# A nanobody against a DUF5615 protein, mutation by mutation

Our target is a bacterial DUF5615 domain-containing protein: MKCLIDNQLPPALARFLTSRGVEAIHVTEVGLAEARDRDIWNYTLEHNYVLVTKDDDFLNISSQSPGGQFVWVRLGNCRAPELLQAFDRVWSATEACLNKGDRVVEIR

Our starting binder is a 121-residue nanobody: QVQLQESGGGLVQAGGSLRLSCAASRSVSDAFGLNWYRQPPGMQRELVATISRLGDTKYADSVKGRFTISRDRARNTVYLQMNSLKPEDTGVYYCNAAYFNEEIDDLDPYWGQGTQVTVSS

Co-folded model of the target and the binder:
């Protein structure tokens, strides 16, 4: 699988997922840093990315334009190392859900 | 700043076993990624195995059931046990560790120099 990390999440998360054997890039790496949510979603559909985002707008966007998957991060505002520690705890289970075809996986 | 040193490579016949070691100069418990990669002759480096801080492991399909990644926190060392070796496993094996770097607010990867594994038919 390939992951696209949305702008509300740090680029370090892309590095973390890469260190866990997951292809991952941040929206800043593909010129989407200031893109609208629908454009980001369309990019994920076109290129077969799993979107990783804090933004709940993708619940509605994904239902209107189906066929993709996203991880909905409901962690509060935290610094990059705290975010990485949280992902370290839950990523194996999250990846398993995505591999089973779950359309939305929530991290809280 | 972080040094990784691989050892345990060598020449082995198909069906044999090797155990690779990677000594780290910084605590392996602090790493967000601990990995083994390999580079077969004339090919790009590929991920072989990873172990998370909580001990969750992941393997390339080509090595599942034959290779085991582990670590020893007390010795600050990462291991790769390689069983049922095949000629296709030939290559340079690299240890990789990623640590959070506060100065760049990002993960900073470190690589060992590599150890050669050669599997003869």
């Amino acid at each position: 699988m390939k992951c696209l990390i949305d702008n509300q999440l740090p680029p370090a998360l892309a590095r973390f997922l890469t260190s866990r054997g997951v292809e991952a890039i941040h929206v800043t790496e593909v010129g989407l840093a200031e893109a609208r949510d629908r454009d980001i979603w369309n990019y994920t559909l076109e290129h077969n990315y799993v979107l990783v985002t804090k933004d709940d707008d993708f619940l509605n966007i994904s239902s209107q334009s189906p066929g993709g998957q996203f991880v909905w991060v409901r962690l509060g505002n935290c610094r990059a190392p705290e975010l990485l520690q949280a992902f370290d705890r839950v990523w194996s289970a999250t990846e398993a859900c995505l591999n089973k075809g779950d359309r939305v996986v929530e991290i809280r | 700043q972080v040094q990784l040193q691989e050892s345990g490579g060598g020449l082995v016949q198909a069906g044999g076993s090797l155990r690779l070691s990677c000594a780290a100069s910084r605590s392996v418990s602090d790493a967000f990624g601990l990995n083994w990669y390999r580079q077969p002759p004339g090919m790009q480096r590929e991920l072989v195995a990873t172990i998370s801080r909580l001990g969750d492991t992941k393997y390339a399909d080509s090595v599942k059931g034959r290779f085991t990644i582990s670590r020893d926190r007390a010795r600050n060392t990462v291991y790769l046990q390689m069983n049922s070796l095949k000629p296709e496993d030939t290559g340079v094996y690299y240890c990789n560790a990623a640590y959070f770097n506060e100065e760049i607010d990002d993960l900073d990867p470190y690589w060992g120099q590599g150890t050669q594994v050669t599997v003869s038919s």

The site is largely helical, taking in the target's A12 to G21 and A80 to E95. It offers hydrophobic side chains, such as F16 and L84, alongside charged ones, such as R15, R20 and D88. All three of the nanobody's CDR loops reach it.

Every structure and outcome here is computed, and no affinity has been measured. Residues are numbered sequentially along each chain, without an antibody scheme. Each trial is compared with the best design so far, which I call the template.

## Trial 1: S52K

S52K gives a much worse predicted binder. The nanobody's S52, in CDR2, only grazes the target's R20 and D88. With lysine there is no reliable model of the complex, so I can only suggest that a long, positive side chain fits poorly beside that arginine.

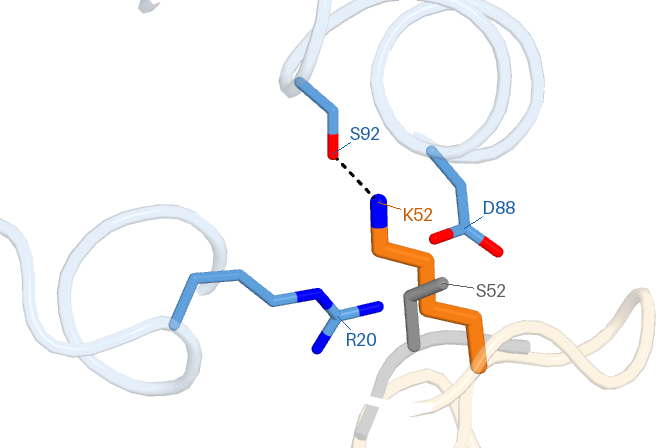
S52K is shown near the target's R20, D88 and S92, with the old side chain gray, the new one orange and target residues blue. The close-ups each come from a single predicted structure, whose polar contacts are dashed; the text counts only contacts that most of the models share.

## Trial 2: F32I

For F32I, predicted affinity is far lower than the template's. In CDR1, F32 lies against the target's F16, L84 and Q85, whereas isoleucine reaches only F16. It is still hydrophobic, but its smaller, branched shape apparently cannot cover what a flat ring covers.

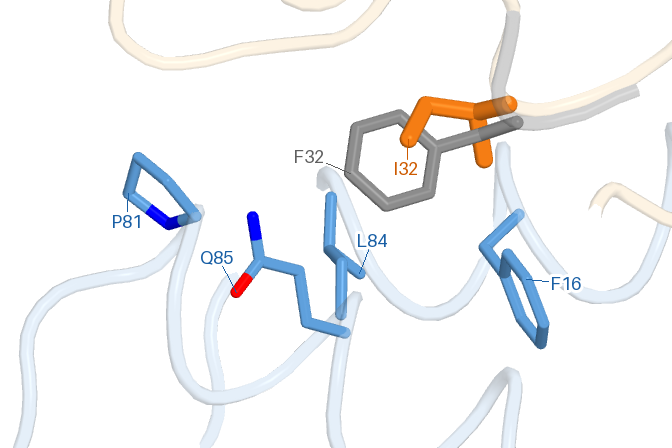
F32I is shown with the target's F16, P81, L84 and Q85.

## Trial 3: E102D

We can expect E102D to make binding neither stronger nor weaker. This CDR3 glutamate just brushes the target's R79, and the shorter aspartate has no lasting contact. There was probably little to lose, and the template stays.

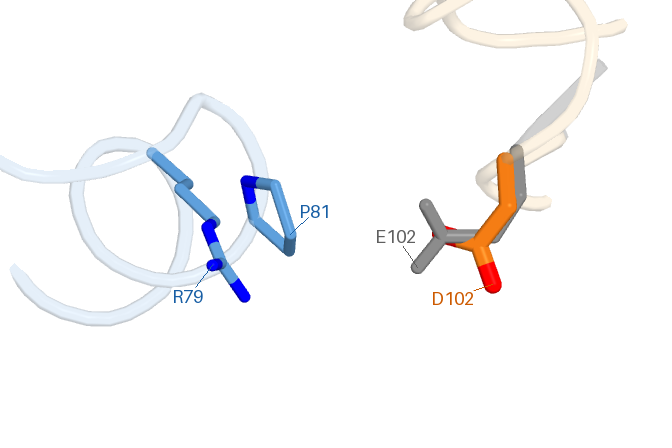
E102D is shown with the target's R79 and P81.

## Trial 4: F32L, T50E and L107I

With F32L, T50E and L107I, predicted binding heads sharply downward. In CDR2, E50 forms a salt bridge with the target's R20 but gives up threonine's hydrogen bond to the backbone of S19. L32 keeps only the target's F16, and I107, in CDR3, keeps R15 while losing F16 and L84. Thinner hydrophobic packing is a plausible cause, though we cannot separate the three mutations.

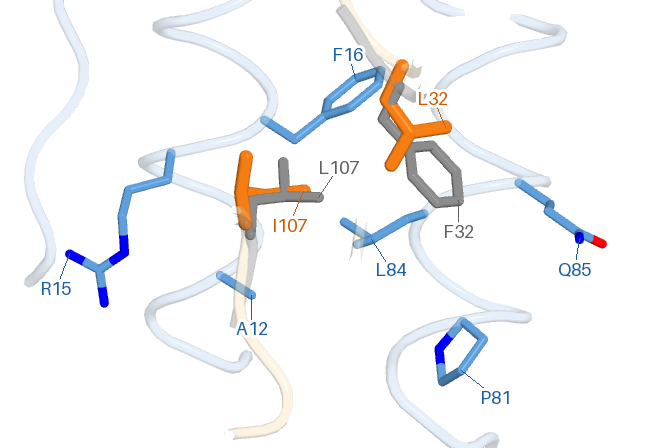
F32L and L107I are shown with the target's A12, R15, F16, P81, L84 and Q85.

## Trial 5: D106P

My read on D106P is probably no real difference in predicted affinity. In CDR3, D106 rests on the target's A12 and R15 and forms a salt bridge with the latter. Proline instead meets A12, F16 and L84, and the pose shifts: the binder's F32 moves from the target's L84 and Q85 to S19 and R20. Gains and losses may cancel, and we keep the template.

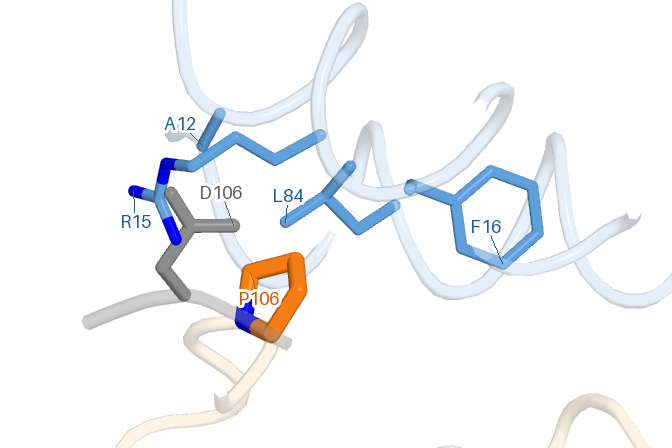
D106P is shown with the target's A12, R15, F16 and L84, the old binder laid onto the new pose.

## Trial 6: S52T, L54F and K58N

The variant with S52T, L54F and K58N is modelled as a far weaker binder than the template. In the template's CDR2, L54 leans on the target's R89, while K58 bonds to the backbone of G21 and pairs with E95. Asparagine cannot supply that charge, and the other two mutations add bulk. With no dependable pose, the cause remains open.

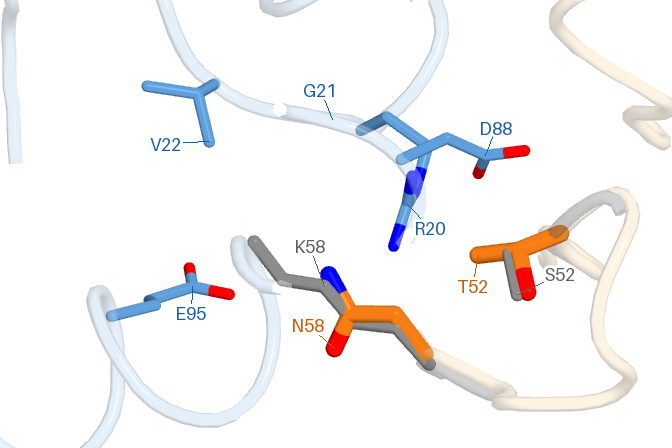
K58N and S52T are shown with the target's R20, G21, V22, D88 and E95, the variant laid onto the template's pose.

## Trial 7: D106N

D106N gives a better predicted binder. Asparagine gives up the salt bridge to the target's R15 but still sits against A12 and R15, and the binder's neighbouring L107 gains a backbone hydrogen bond to R15. A neutral side chain of the same size may let the loop settle more favorably. As with proline, the charge looks dispensable. This variant becomes the template.

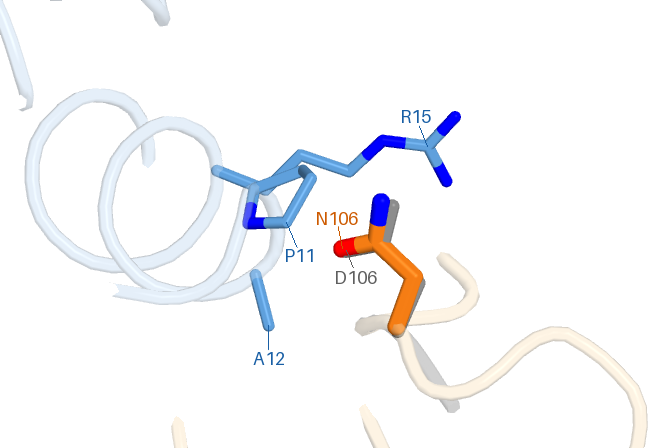
D106N is shown with the target's P11, A12 and R15.

## Trial 8: T50S

Predicted affinity with T50S is similar to the template's. In this template, the binder's T50 touches the target's S19 and R20 only lightly, and serine does the same. The missing methyl group seems to matter little, and the mutation is not kept.

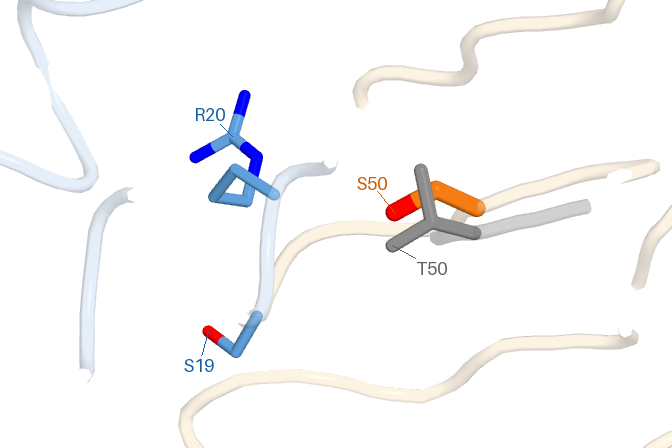
T50S is shown with the target's S19 and R20.

## Trial 9: F32Y

There is reason to expect F32Y to leave binding about where it is. Tyrosine holds on to the target's F16 and L84, losing only Q85. Set beside isoleucine, this suggests that the aromatic ring is what counts, with the hydroxyl bringing no net benefit. The template retains phenylalanine.

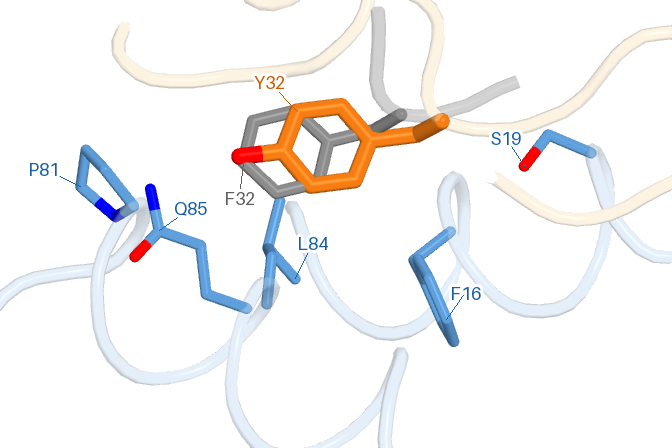
F32Y is shown with the target's F16, S19, P81, L84 and Q85.

## Trial 10: S52R

For S52R, the direction of predicted binding is steeply down. Where serine scarcely meets the target, arginine presses against its R20, putting two positive charges close together. Repulsion and crowding are likely explanations, and both would also fit the lysine result.

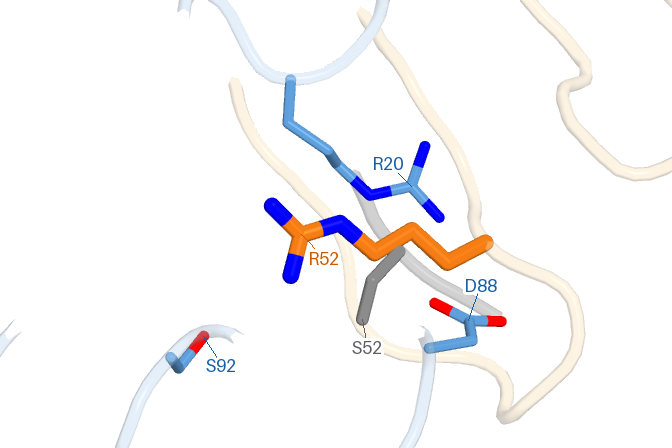
S52R is shown with the target's R20, D88 and S92.

## Trial 11: N35Y, L54A and L107F

I read N35Y, L54A and L107F together as a large loss in predicted affinity. In CDR1, Y35 turns a glancing contact with the target's S19 into packing. F107 adds the target's A12 but loses the backbone hydrogen bond to R15, and A54 no longer reaches R89. The binder's R53 also loses its salt bridge to the target's D88. The larger rings may disturb the fit, but no single mutation can be blamed.

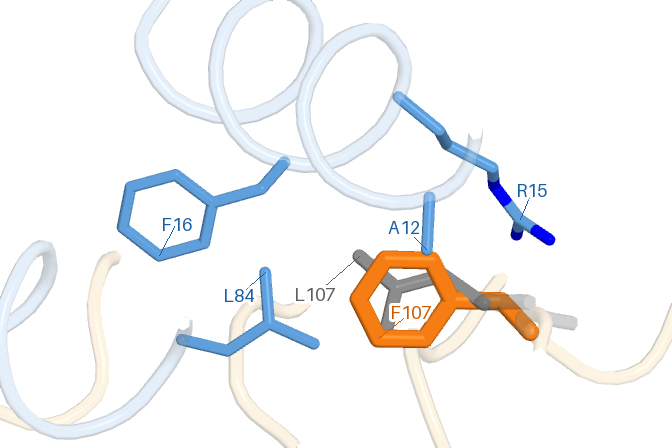
L107F is shown with the target's A12, R15, F16 and L84.

## Trial 12: N35G

The N35G variant is predicted to bind more strongly than the template. The binder's N35 has only a faint contact with the target's S19 by now, and glycine has no steady one. The contacts do not explain the gain, though removing a poorly used polar group might help. N35G joins D106N in the template.

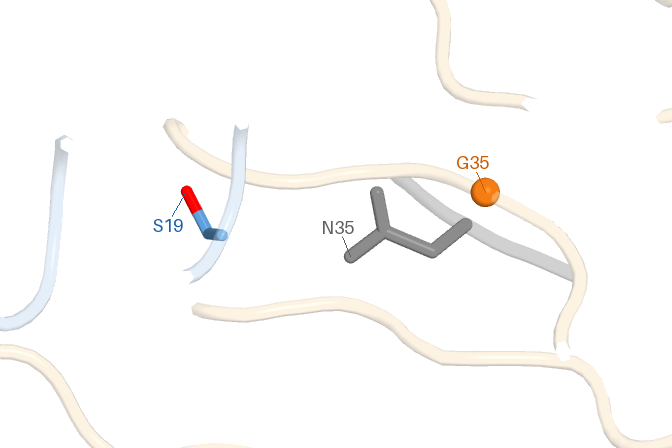
N35G is shown with the target's S19.

## Trial 13: F100R

F100R makes a much worse binder in the prediction. This CDR3 phenylalanine covers the target's A80 and P81, a small nonpolar surface. The arginine variant cannot be placed with confidence; presumably a flexible, charged side chain is a poor substitute for the ring.

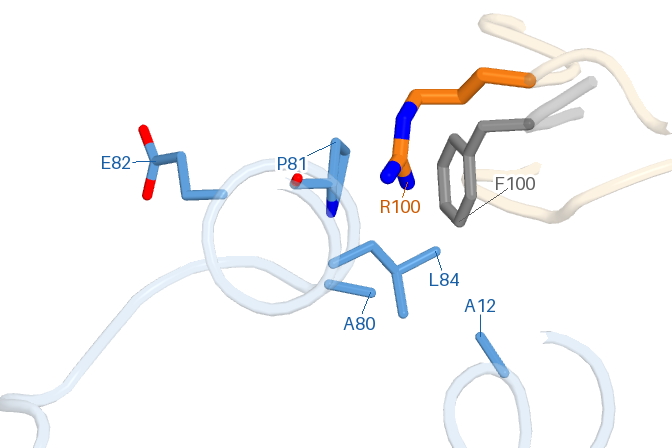
F100R is shown with the target's A12, A80, P81, E82 and L84, the variant laid onto the template's pose.

## Trial 14: S52R, L54R and D56V

With S52R, L54R and D56V, computed affinity is far lower. No trustworthy pose emerges. Judging from the template, we are adding positive charges near the target's R20 and R89 and removing the binder's hydrogen bond from D56 to the target's S92. S52R was very costly alone, so we learn little about the other two.

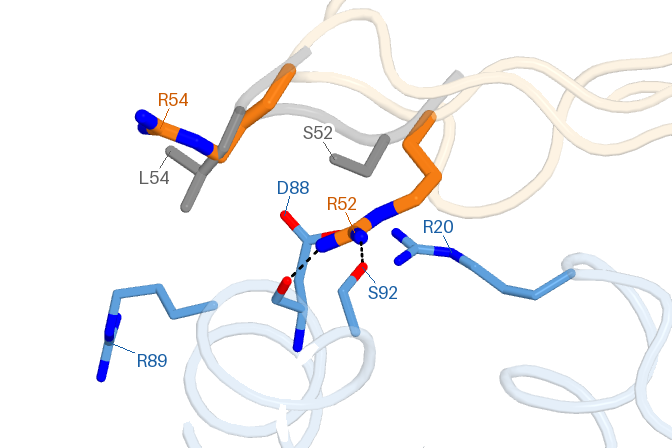
S52R and L54R are shown with the target's R20, D88, R89 and S92.

## Trial 15: R53Y, K58T and P109H

We can expect R53Y, K58T and P109H to weaken binding. In CDR2, Y53 trades the salt bridge to the target's D88 for a backbone hydrogen bond and packing on Q85, and the binder's S52 and L54 also gain bonds to D88. T58 loses lysine's links to the target's E95 and R20 backbone. H109, in CDR3, only skims the target's R15 and S19. Losing K58 may outweigh the new bonds, but this trial does not isolate it.

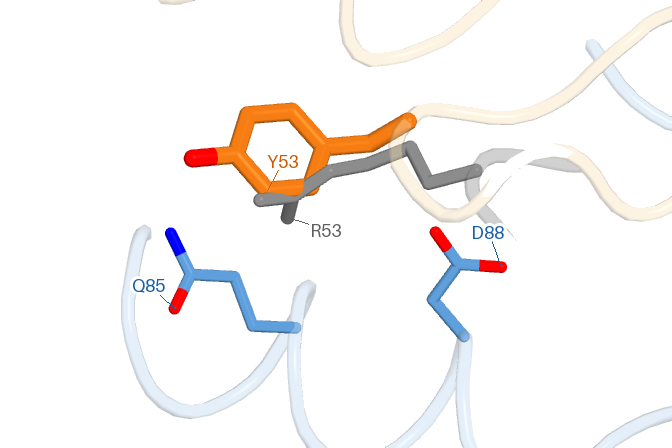
R53Y is shown with the target's Q85 and D88.

## Trial 16: F32Y, R53K and F100D

F32Y, R53K and F100D send predicted binding a long way down. There is no credible pose to inspect. F32Y was tolerated earlier and R53K preserves the charge, so I suspect F100D, which again puts a charge where a ring meets the target's A80 and P81. That remains an inference.

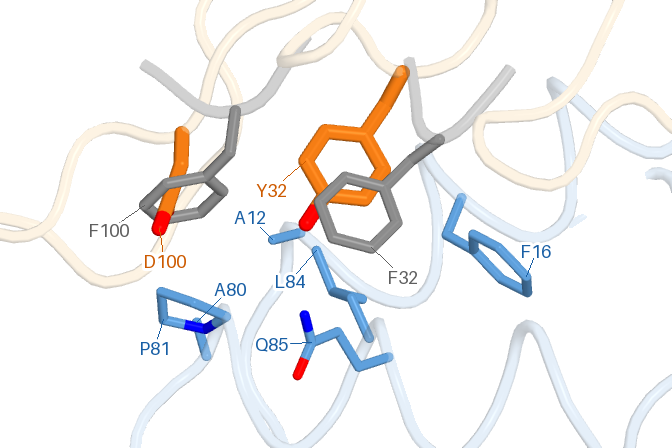
F32Y and F100D are shown with the target's A12, F16, A80, P81, L84 and Q85.

## Trial 17: R53G, T57I and I104T

My read on R53G, T57I and I104T is a probable gain in predicted affinity. G53 replaces the salt bridge to the target's D88 with a backbone hydrogen bond. I57, in CDR2, newly grazes the target's R20, while T104, in CDR3, loses a slight contact with R15.

Around them, the binder's T50 and S52 engage the target's R20, and D56 leaves S92. The binder's F32 exchanges the target's F16 and Q85 for P81. Glycine may let CDR2 sit closer, but the credit belongs to the set, and all three are kept.

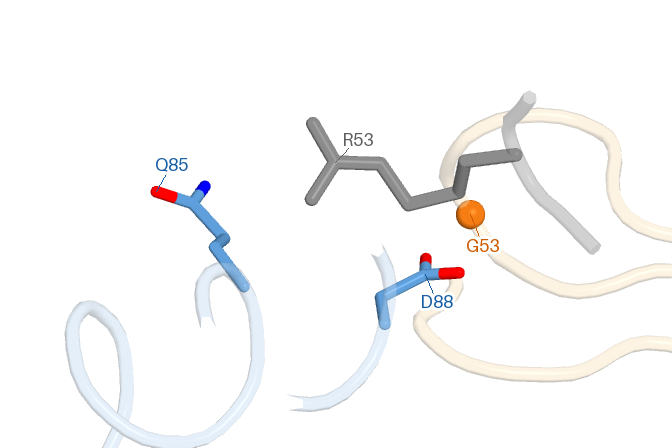
R53G is shown with the target's Q85 and D88.

## The resulting design

The best design carries N35G, R53G, T57I, I104T and D106N. Its modelled interface is confident, and it is predicted to bind far better than the starting nanobody.

Here is its sequence: QVQLQESGGGLVQAGGSLRLSCAASRSVSDAFGLGWYRQPPGMQRELVATISGLGDIKYADSVKGRFTISRDRARNTVYLQMNSLKPEDTGVYYCNAAYFNEETDNLDPYWGQGTQVTVSS

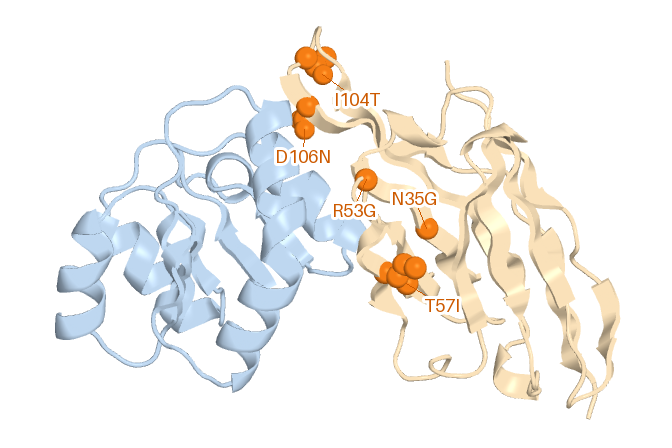
The whole final complex shows the target in pale blue, the binder in pale orange and the side chains that differ from the start as orange spheres.

## What this target wants

The predictions favor hydrophobic cover over the target's F16, A80, P81 and L84. On the binder, that means an aromatic ring at 32, phenylalanine at 100 and leucine at 107, although alternatives at 107 appear only in combinations. Beside the target's A12 and R15, they prefer neutral asparagine at binder position 106, with the binder's D108 supplying a salt bridge to R15 in the final model.

They also favor a CDR2 that fits closely around two charges. The binder's T50, S52, D56 and K58 gather around the target's R20, with K58 also pairing with E95. The target's D88 takes hydrogen bonds from the binder's S52 and the backbone at 53 and 54, while L54 rests on the target's R89. Small residues suit binder positions 35 and 52, and possibly 53.

The models argue against long positive side chains at 52, a smaller aliphatic one at 32 and a charge at 100. They also caution against preserving every salt bridge, since two of the predicted improvements each give one up.